Target: a glutaredoxin-like protein from leotiomyceta.

Target sequence: MFRATSRLLKCRITLFTRENCSLCDTAKSVVATVGKTTPFKYQEVNVMEPGQEKWRAVYEFDTPVIHVEKASSGETTSSARKLMHRFKEEEVSRLIEEVERS

Starting nanobody (VHH), numbered sequentially along the chain: QVQLVESGGGLVQAGGSLRLSCAASGRTSNIKAMGWFRRAPGKEREFVATILELTEFEFYTDSVKGRFTISRDHAKNTVSLQMNSLRPEDTAVYYCAATRDNSEIDEPEDYDYWGQGTRVTVSA

All structures and effects on binding described here were computed, and none was measured.

## Mutant 1: F57->I

Binder F57, in CDR2, rested against target K36, T37 and P39, where a helix runs into a loop. With F57->I, predicted binding was weaker than for the starting design. The mutant could not be placed reliably on the target, so any advantage of the larger, flat ring remained an inference. The starting sequence stayed as the working design.

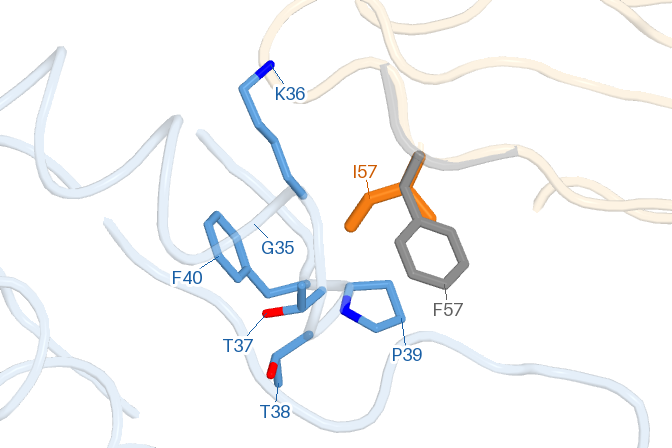
F57->I laid onto the earlier pose beside target G35 to F40, with the old side chain gray, the new one orange and target residues blue. Here and below, any dashes link polar atoms that lie close in one sampled model; the discussion ignores those that don't recur across predictions.

## Mutant 2: F57->L + S103->T

This pair replaced the binder ring lying on target K36, T37 and P39, along with a CDR3 serine that touched target K41. The modelled interaction got much weaker, and no dependable pose emerged. Losing the ring may have contributed, but the two effects could not be separated.

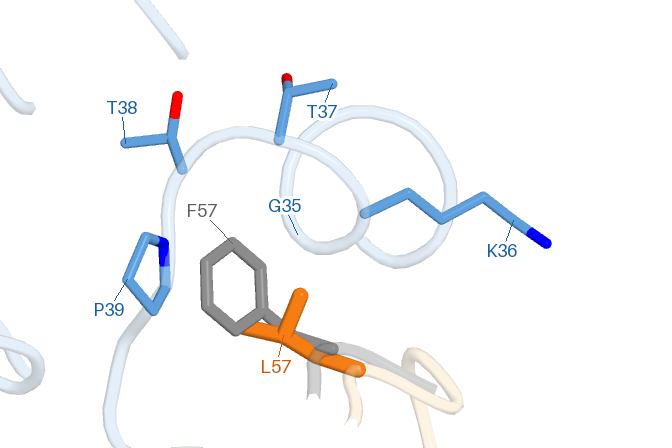
F57->L beside target G35, K36, T37, T38 and P39.

## Mutant 3: L54->W + F57->L

In CDR2, binder L54 contacted target K28 and A32 on the helix and Y42 on a strand, while F57 covered the end of that helix. Together, L54->W + F57->L was predicted to be strongly deleterious. With no trustworthy complex to inspect, the cause could have been the bulk of tryptophan, the missing phenyl ring, or both.

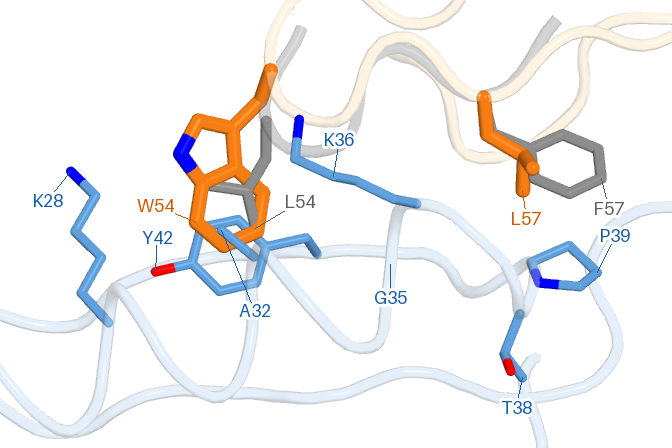
L54->W + F57->L with target K28, A32, K36, P39 and Y42.

## Mutant 4: F57->K

F57->K put a flexible, positively charged side chain where the binder's ring had met target K36, T37 and P39. Predicted binding was far weaker, and the binder's position was uncertain. Lysine probably made a poor substitute for a broad nonpolar face, and its charge may have been unwelcome near target K36.

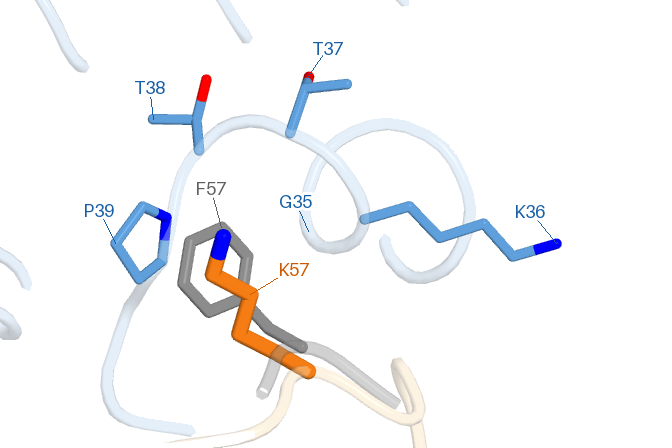
F57->K next to the target stretch from G35 to P39.

## Mutant 5: E104->Y + D110->Y

Two acidic CDR3 residues, neither in steady contact with the target, became tyrosines. The modelled interaction got weaker, so the starting sequence remained the working design. No reliable pose was obtained, and the contacts did not explain the loss. Removing negative charge could have mattered near a site rich in lysine and arginine.

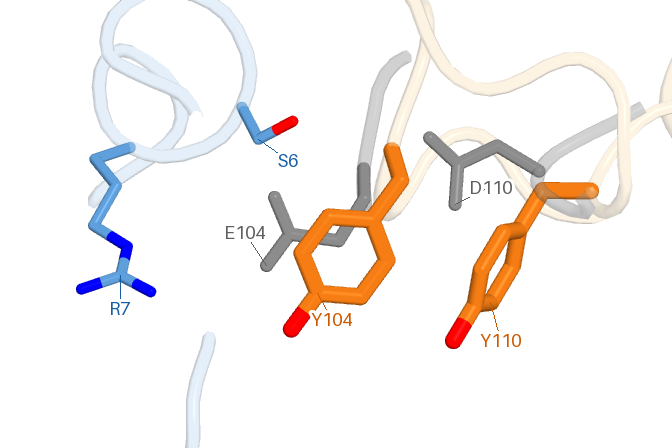
E104->Y + D110->Y with target S6 and R7.

## Mutant 6: N102->L

Binder N102, in CDR3, only grazed target L9, F40, K41 and Y42. Changing it to leucine made predicted binding much stronger, and this mutant became the working design.

L102 settled against target L9, and its backbone hydrogen-bonded to target K41. Elsewhere, binder F57 reached target T38, and binder E104 met target L8 and hydrogen-bonded to its backbone, while binder S103 lost its packing against target K41. Swapping a polar amide for a similarly sized hydrophobic group likely suited the target leucine and helped seat the surrounding loop.

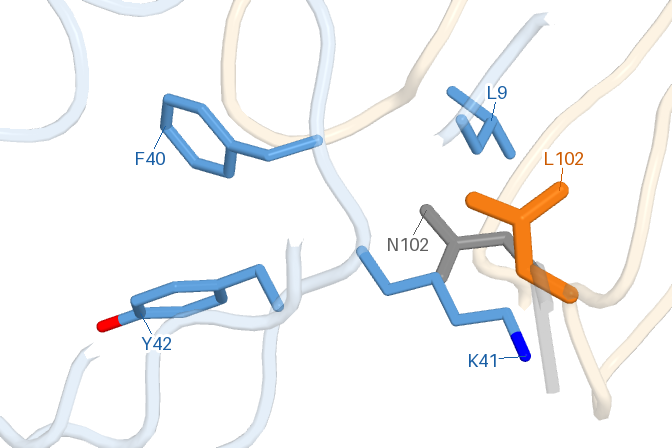
N102->L among target L9, F40, K41 and Y42.

## Mutant 7: F57->V

In the new working design, binder F57 spanned target K36, T37, T38 and P39. F57->V was predicted to be strongly deleterious and left no well-defined complex. Valine is hydrophobic, but it was probably too short to cover this stretch, even with L102 in place in CDR3.

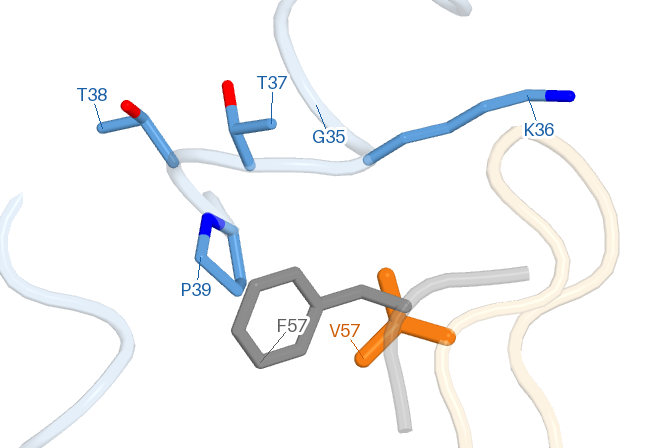
F57->V alongside target residues G35 to P39.

## Mutant 8: E104->A

Binder E104 lay against target R3, S6, R7 and L8 and hydrogen-bonded to the backbone of R7, L8 and L9. Trimming it to alanine was predicted to be neutral, and the working design kept E104.

A104 made only glancing contact, and binder F57 lost target T38 while binder I105 and D106 lost target L8. In exchange, binder D101 formed a salt bridge with target K41, and binder S103 hydrogen-bonded to that lysine and, backbone to backbone, to target L9. CDR3 appeared to compensate by rearranging its contacts.

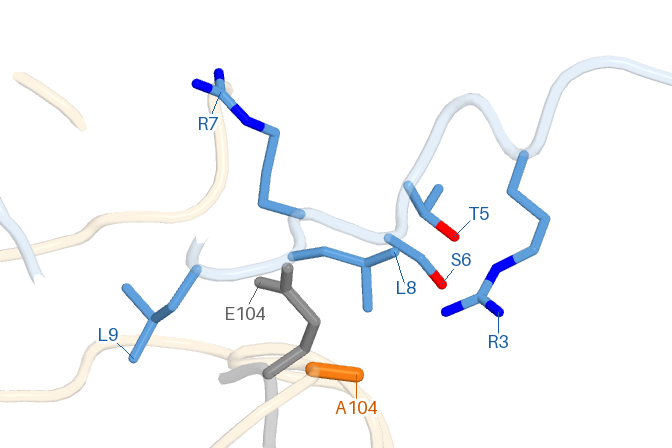
E104->A with target R3 and T5 to L9.

## Mutant 9: D106->K

D106->K reversed the charge of a CDR3 residue that formed salt bridges with target R3 and R7 and touched target L8. The modelled interaction got far weaker. Although no convincing pose was available, the likely cause was that attraction to the arginines had turned into repulsion.

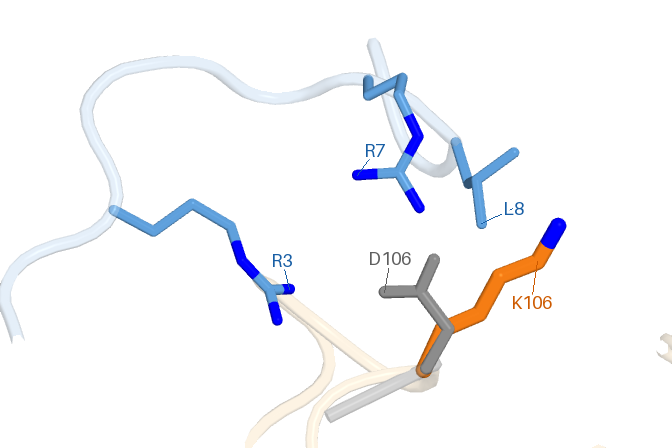
D106->K laid onto the earlier pose, near target R3, R7 and L8.

## Mutant 10: D106->E

D106->E lengthened by one methylene the binder side chain that paired with target R3 and R7 and touched L8. Predicted binding was weaker. E106 still contacted target L8 but made neither salt bridge. Binder T55 also lost its hydrogen bond to target G35, and binder F57 and E104 lost packing against target T38 and R7, respectively. The placement of the carboxylate seemed to matter as well as its charge.

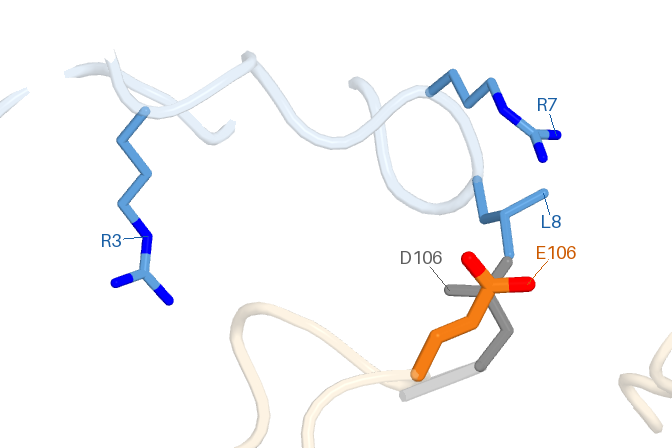
D106->E beside target R3, R7 and L8.

## Mutant 11: L54->F

L54->F introduced a phenyl ring at the CDR2 position facing target K28, A32 and Y42. The modelled interaction got stronger, and the mutation joined N102->L in the working design. F54 kept the leucine's partners and added target V31, although binder T55 no longer touched target A32. The larger ring plausibly filled the space between helix and strand more completely.

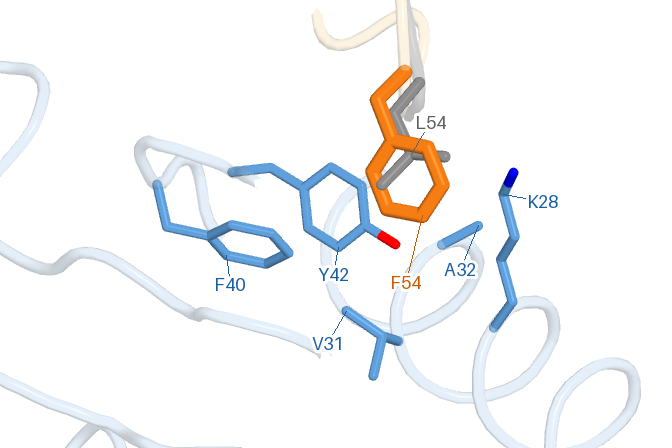
L54->F with target K28, V31, A32, F40 and Y42.

## Mutant 12: T55->D

Binder T55, in CDR2, hydrogen-bonded to the backbone of target G35 and sat against G35 and F40. Aspartate here was predicted to be deleterious.

D55 touched target A32 and G35 without the hydrogen bond. CDR3 contacts shifted too: binder L102 lost its backbone bond to target K41, while binder D101 gained a salt bridge to that lysine and binder S103 gained hydrogen bonds to target L9 and K41. A carboxylate may have been poorly suited to the backbone carbonyls at the end of the helix.

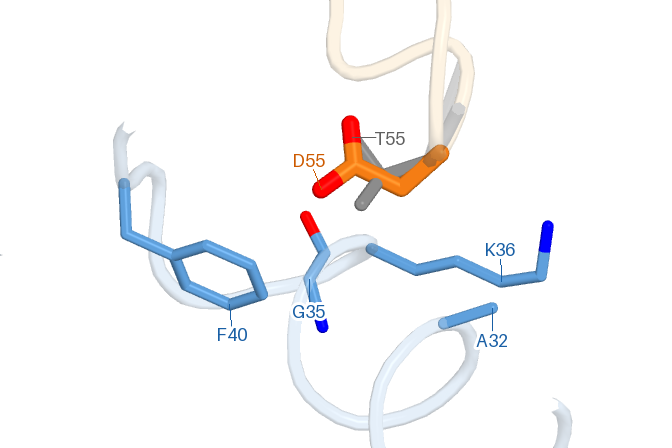
T55->D near target A32, G35, K36 and F40.

## Mutant 13: E56->G + S103->D

Binder E56, in CDR2, had no consistent target partner, and S103, in CDR3, merely brushed target R3, S6, L9 and K41. With E56->G + S103->D, predicted binding was stronger, and both mutations were carried into the working design.

D103 formed salt bridges with target R7 and K41, whereas G56 still made no steady contact. The new charge pairing offered a plausible explanation, but glycine could also have eased the CDR2 backbone, and neither mutation was tested alone.

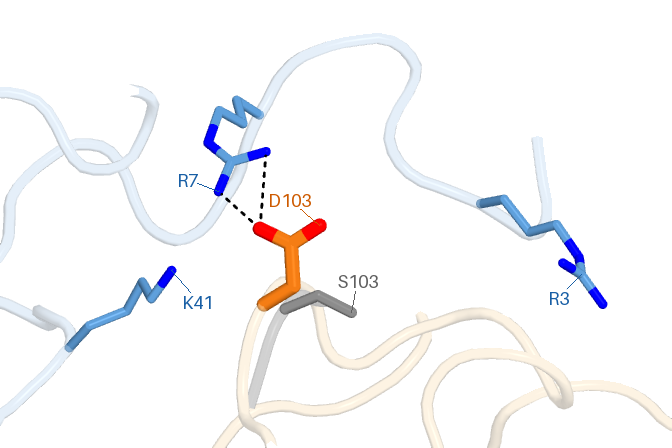
S103->D with target R3, R7 and K41.

## Mutant 14: F57->I

F57->I was applied to the updated working design, in which the binder's ring lay across target K36, T37, T38 and P39. The modelled interaction got weaker. I57 held on to target K36, T37 and P39 but missed T38, suggesting that a branched aliphatic chain reproduced only part of the ring's coverage.

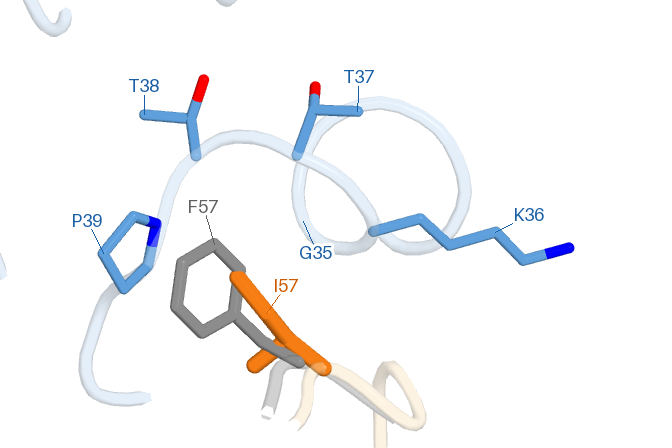
F57->I beside target G35 through P39.

## Mutant 15: F54->V

Binder F54 by now contacted target K28, V31, A32, F40 and Y42. Its replacement with valine was predicted to be deleterious. V54 retained only target Y42, apparently lacking the reach to bridge from the strand to the helix.

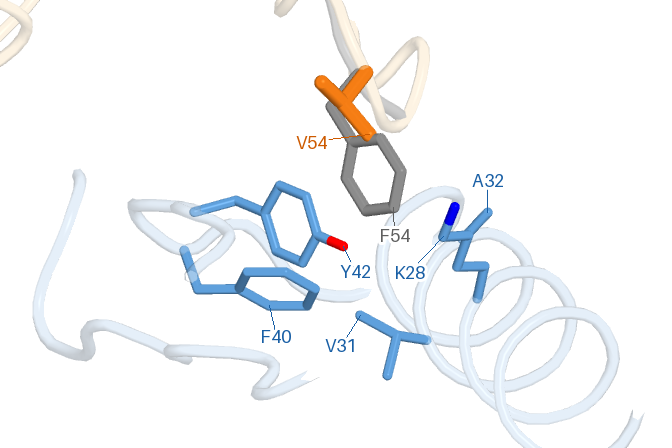
F54->V among target K28, V31, A32, F40 and Y42.

## Mutant 16: T55->A

T55->A removed the hydroxyl and a methyl from the binder residue that hydrogen-bonded to target G35 and leaned on G35 and F40. Predicted binding was essentially unchanged, and T55 stayed in the working design. A55 lay against target A32, G35 and K36. The hydrogen bond thus seemed dispensable or replaceable by packing, which suggested that aspartate had suffered more from its charge than from losing that bond.

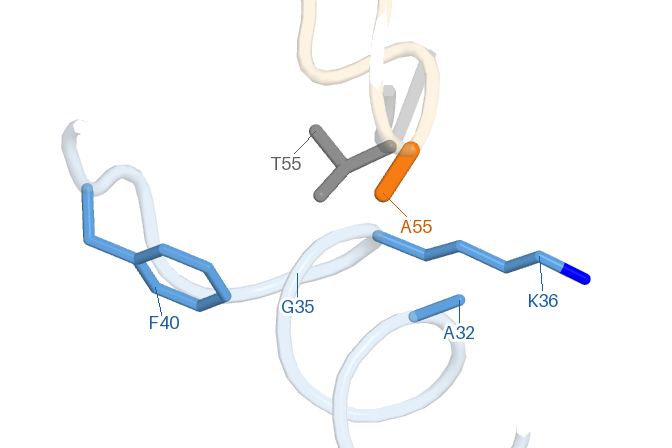
T55->A next to target A32, G35, K36 and F40.

## Mutant 17: I105->L

Binder I105, in CDR3, rested on target L8. With its isomer leucine in that place, the modelled interaction got weaker. L105 contacted target L9 instead, and binder E104 lost both its packing against target L8 and its hydrogen bond to the backbone of target L9. Moving the branch point probably disturbed the fit between the two loops.

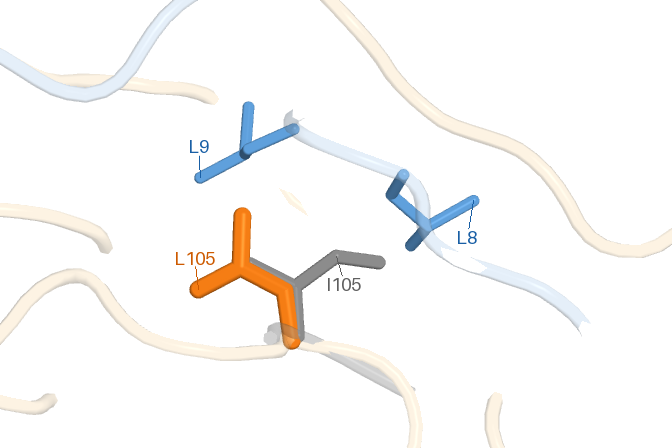
I105->L with target L8 and L9.

## Mutant 18: F57->S

A small polar serine replaced the binder ring covering target K36 through P39. Predicted binding was much weaker. S57 gave up that packing and hydrogen-bonded to the backbone of target G35, while binder T55 lost its own bond there. In effect, a hydrogen bond had changed hands, likely leaving nothing to offset the lost nonpolar surface.

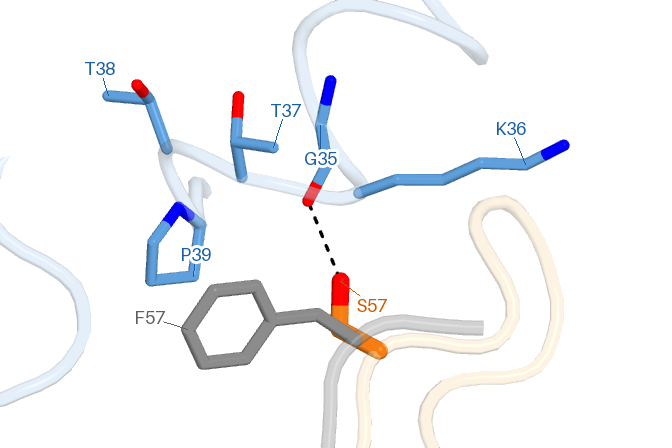
F57->S beside target G35, K36, T37, T38 and P39.

## Mutant 19: F57->L

F57->L, this time alone, altered the binder position contacting target K36, T37, T38 and P39. It was predicted to be deleterious, and F57 was retained. L57 touched only target P39, so hydrophobicity without the ring's shape appeared insufficient. The loss was milder than in mutants 2 and 3, but those had both additional mutations and a different background.

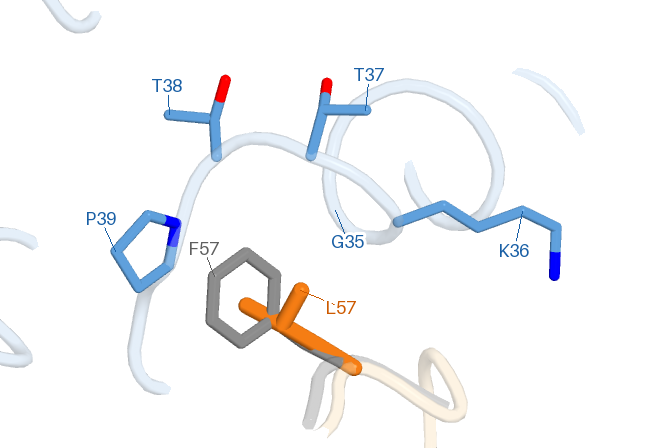
F57->L alongside the target segment from G35 to P39.

## Final design

The best design was mutant 13, carrying L54->F + E56->G + N102->L + S103->D. Its predicted binding was much stronger than that of the starting design, and its interface was modelled with confidence.

Final sequence: QVQLVESGGGLVQAGGSLRLSCAASGRTSNIKAMGWFRRAPGKEREFVATILEFTGFEFYTDSVKGRFTISRDHAKNTVSLQMNSLRPEDTAVYYCAATRDLDEIDEPEDYDYWGQGTRVTVSA

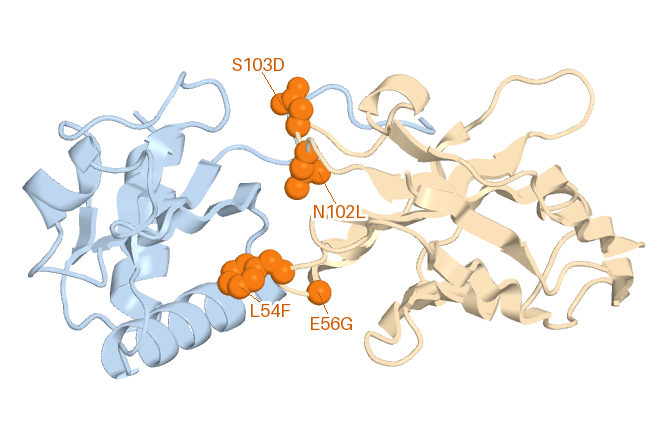
The whole final complex, with the target pale blue, the binder pale orange and side chains that differ from the start as orange spheres.

## What the predictions favored

In CDR2, the predictions favored phenylalanine at two positions. Binder F54 bridged the target helix (K28, V31, A32) and strand (F40, Y42), outperforming leucine and valine. Tryptophan there was tested only in a pair and could not be judged alone. Binder F57 covered target K36 to P39, and every substitute weakened predicted binding: isoleucine and leucine plainly, and valine, serine and lysine severely. Between the rings, position 55 accepted a small uncharged threonine or alanine, but aspartate was disfavored.

In CDR3, the predictions favored hydrophobic side chains against the target's leucines, with binder L102 on target L9 and binder I105 on target L8. Around them, acidic residues faced the target's basic ones. Binder D103 paired with target R7 and K41, although its contribution was never separated from that of G56. Position 106 preferred aspartate to glutamate and especially to lysine, whereas binder E104 could give way to alanine despite its many contacts. Binder F59, on target L8, L9 and P39, and binder E107, salt-bridged to target R3, completed the interface but were never varied.

The changes to avoid, by these predictions, were shrinking either tested CDR2 ring, adding negative charge at 55 or positive charge at 57 or 106, and assuming that conservative swaps such as I105->L or D106->E would preserve the fit.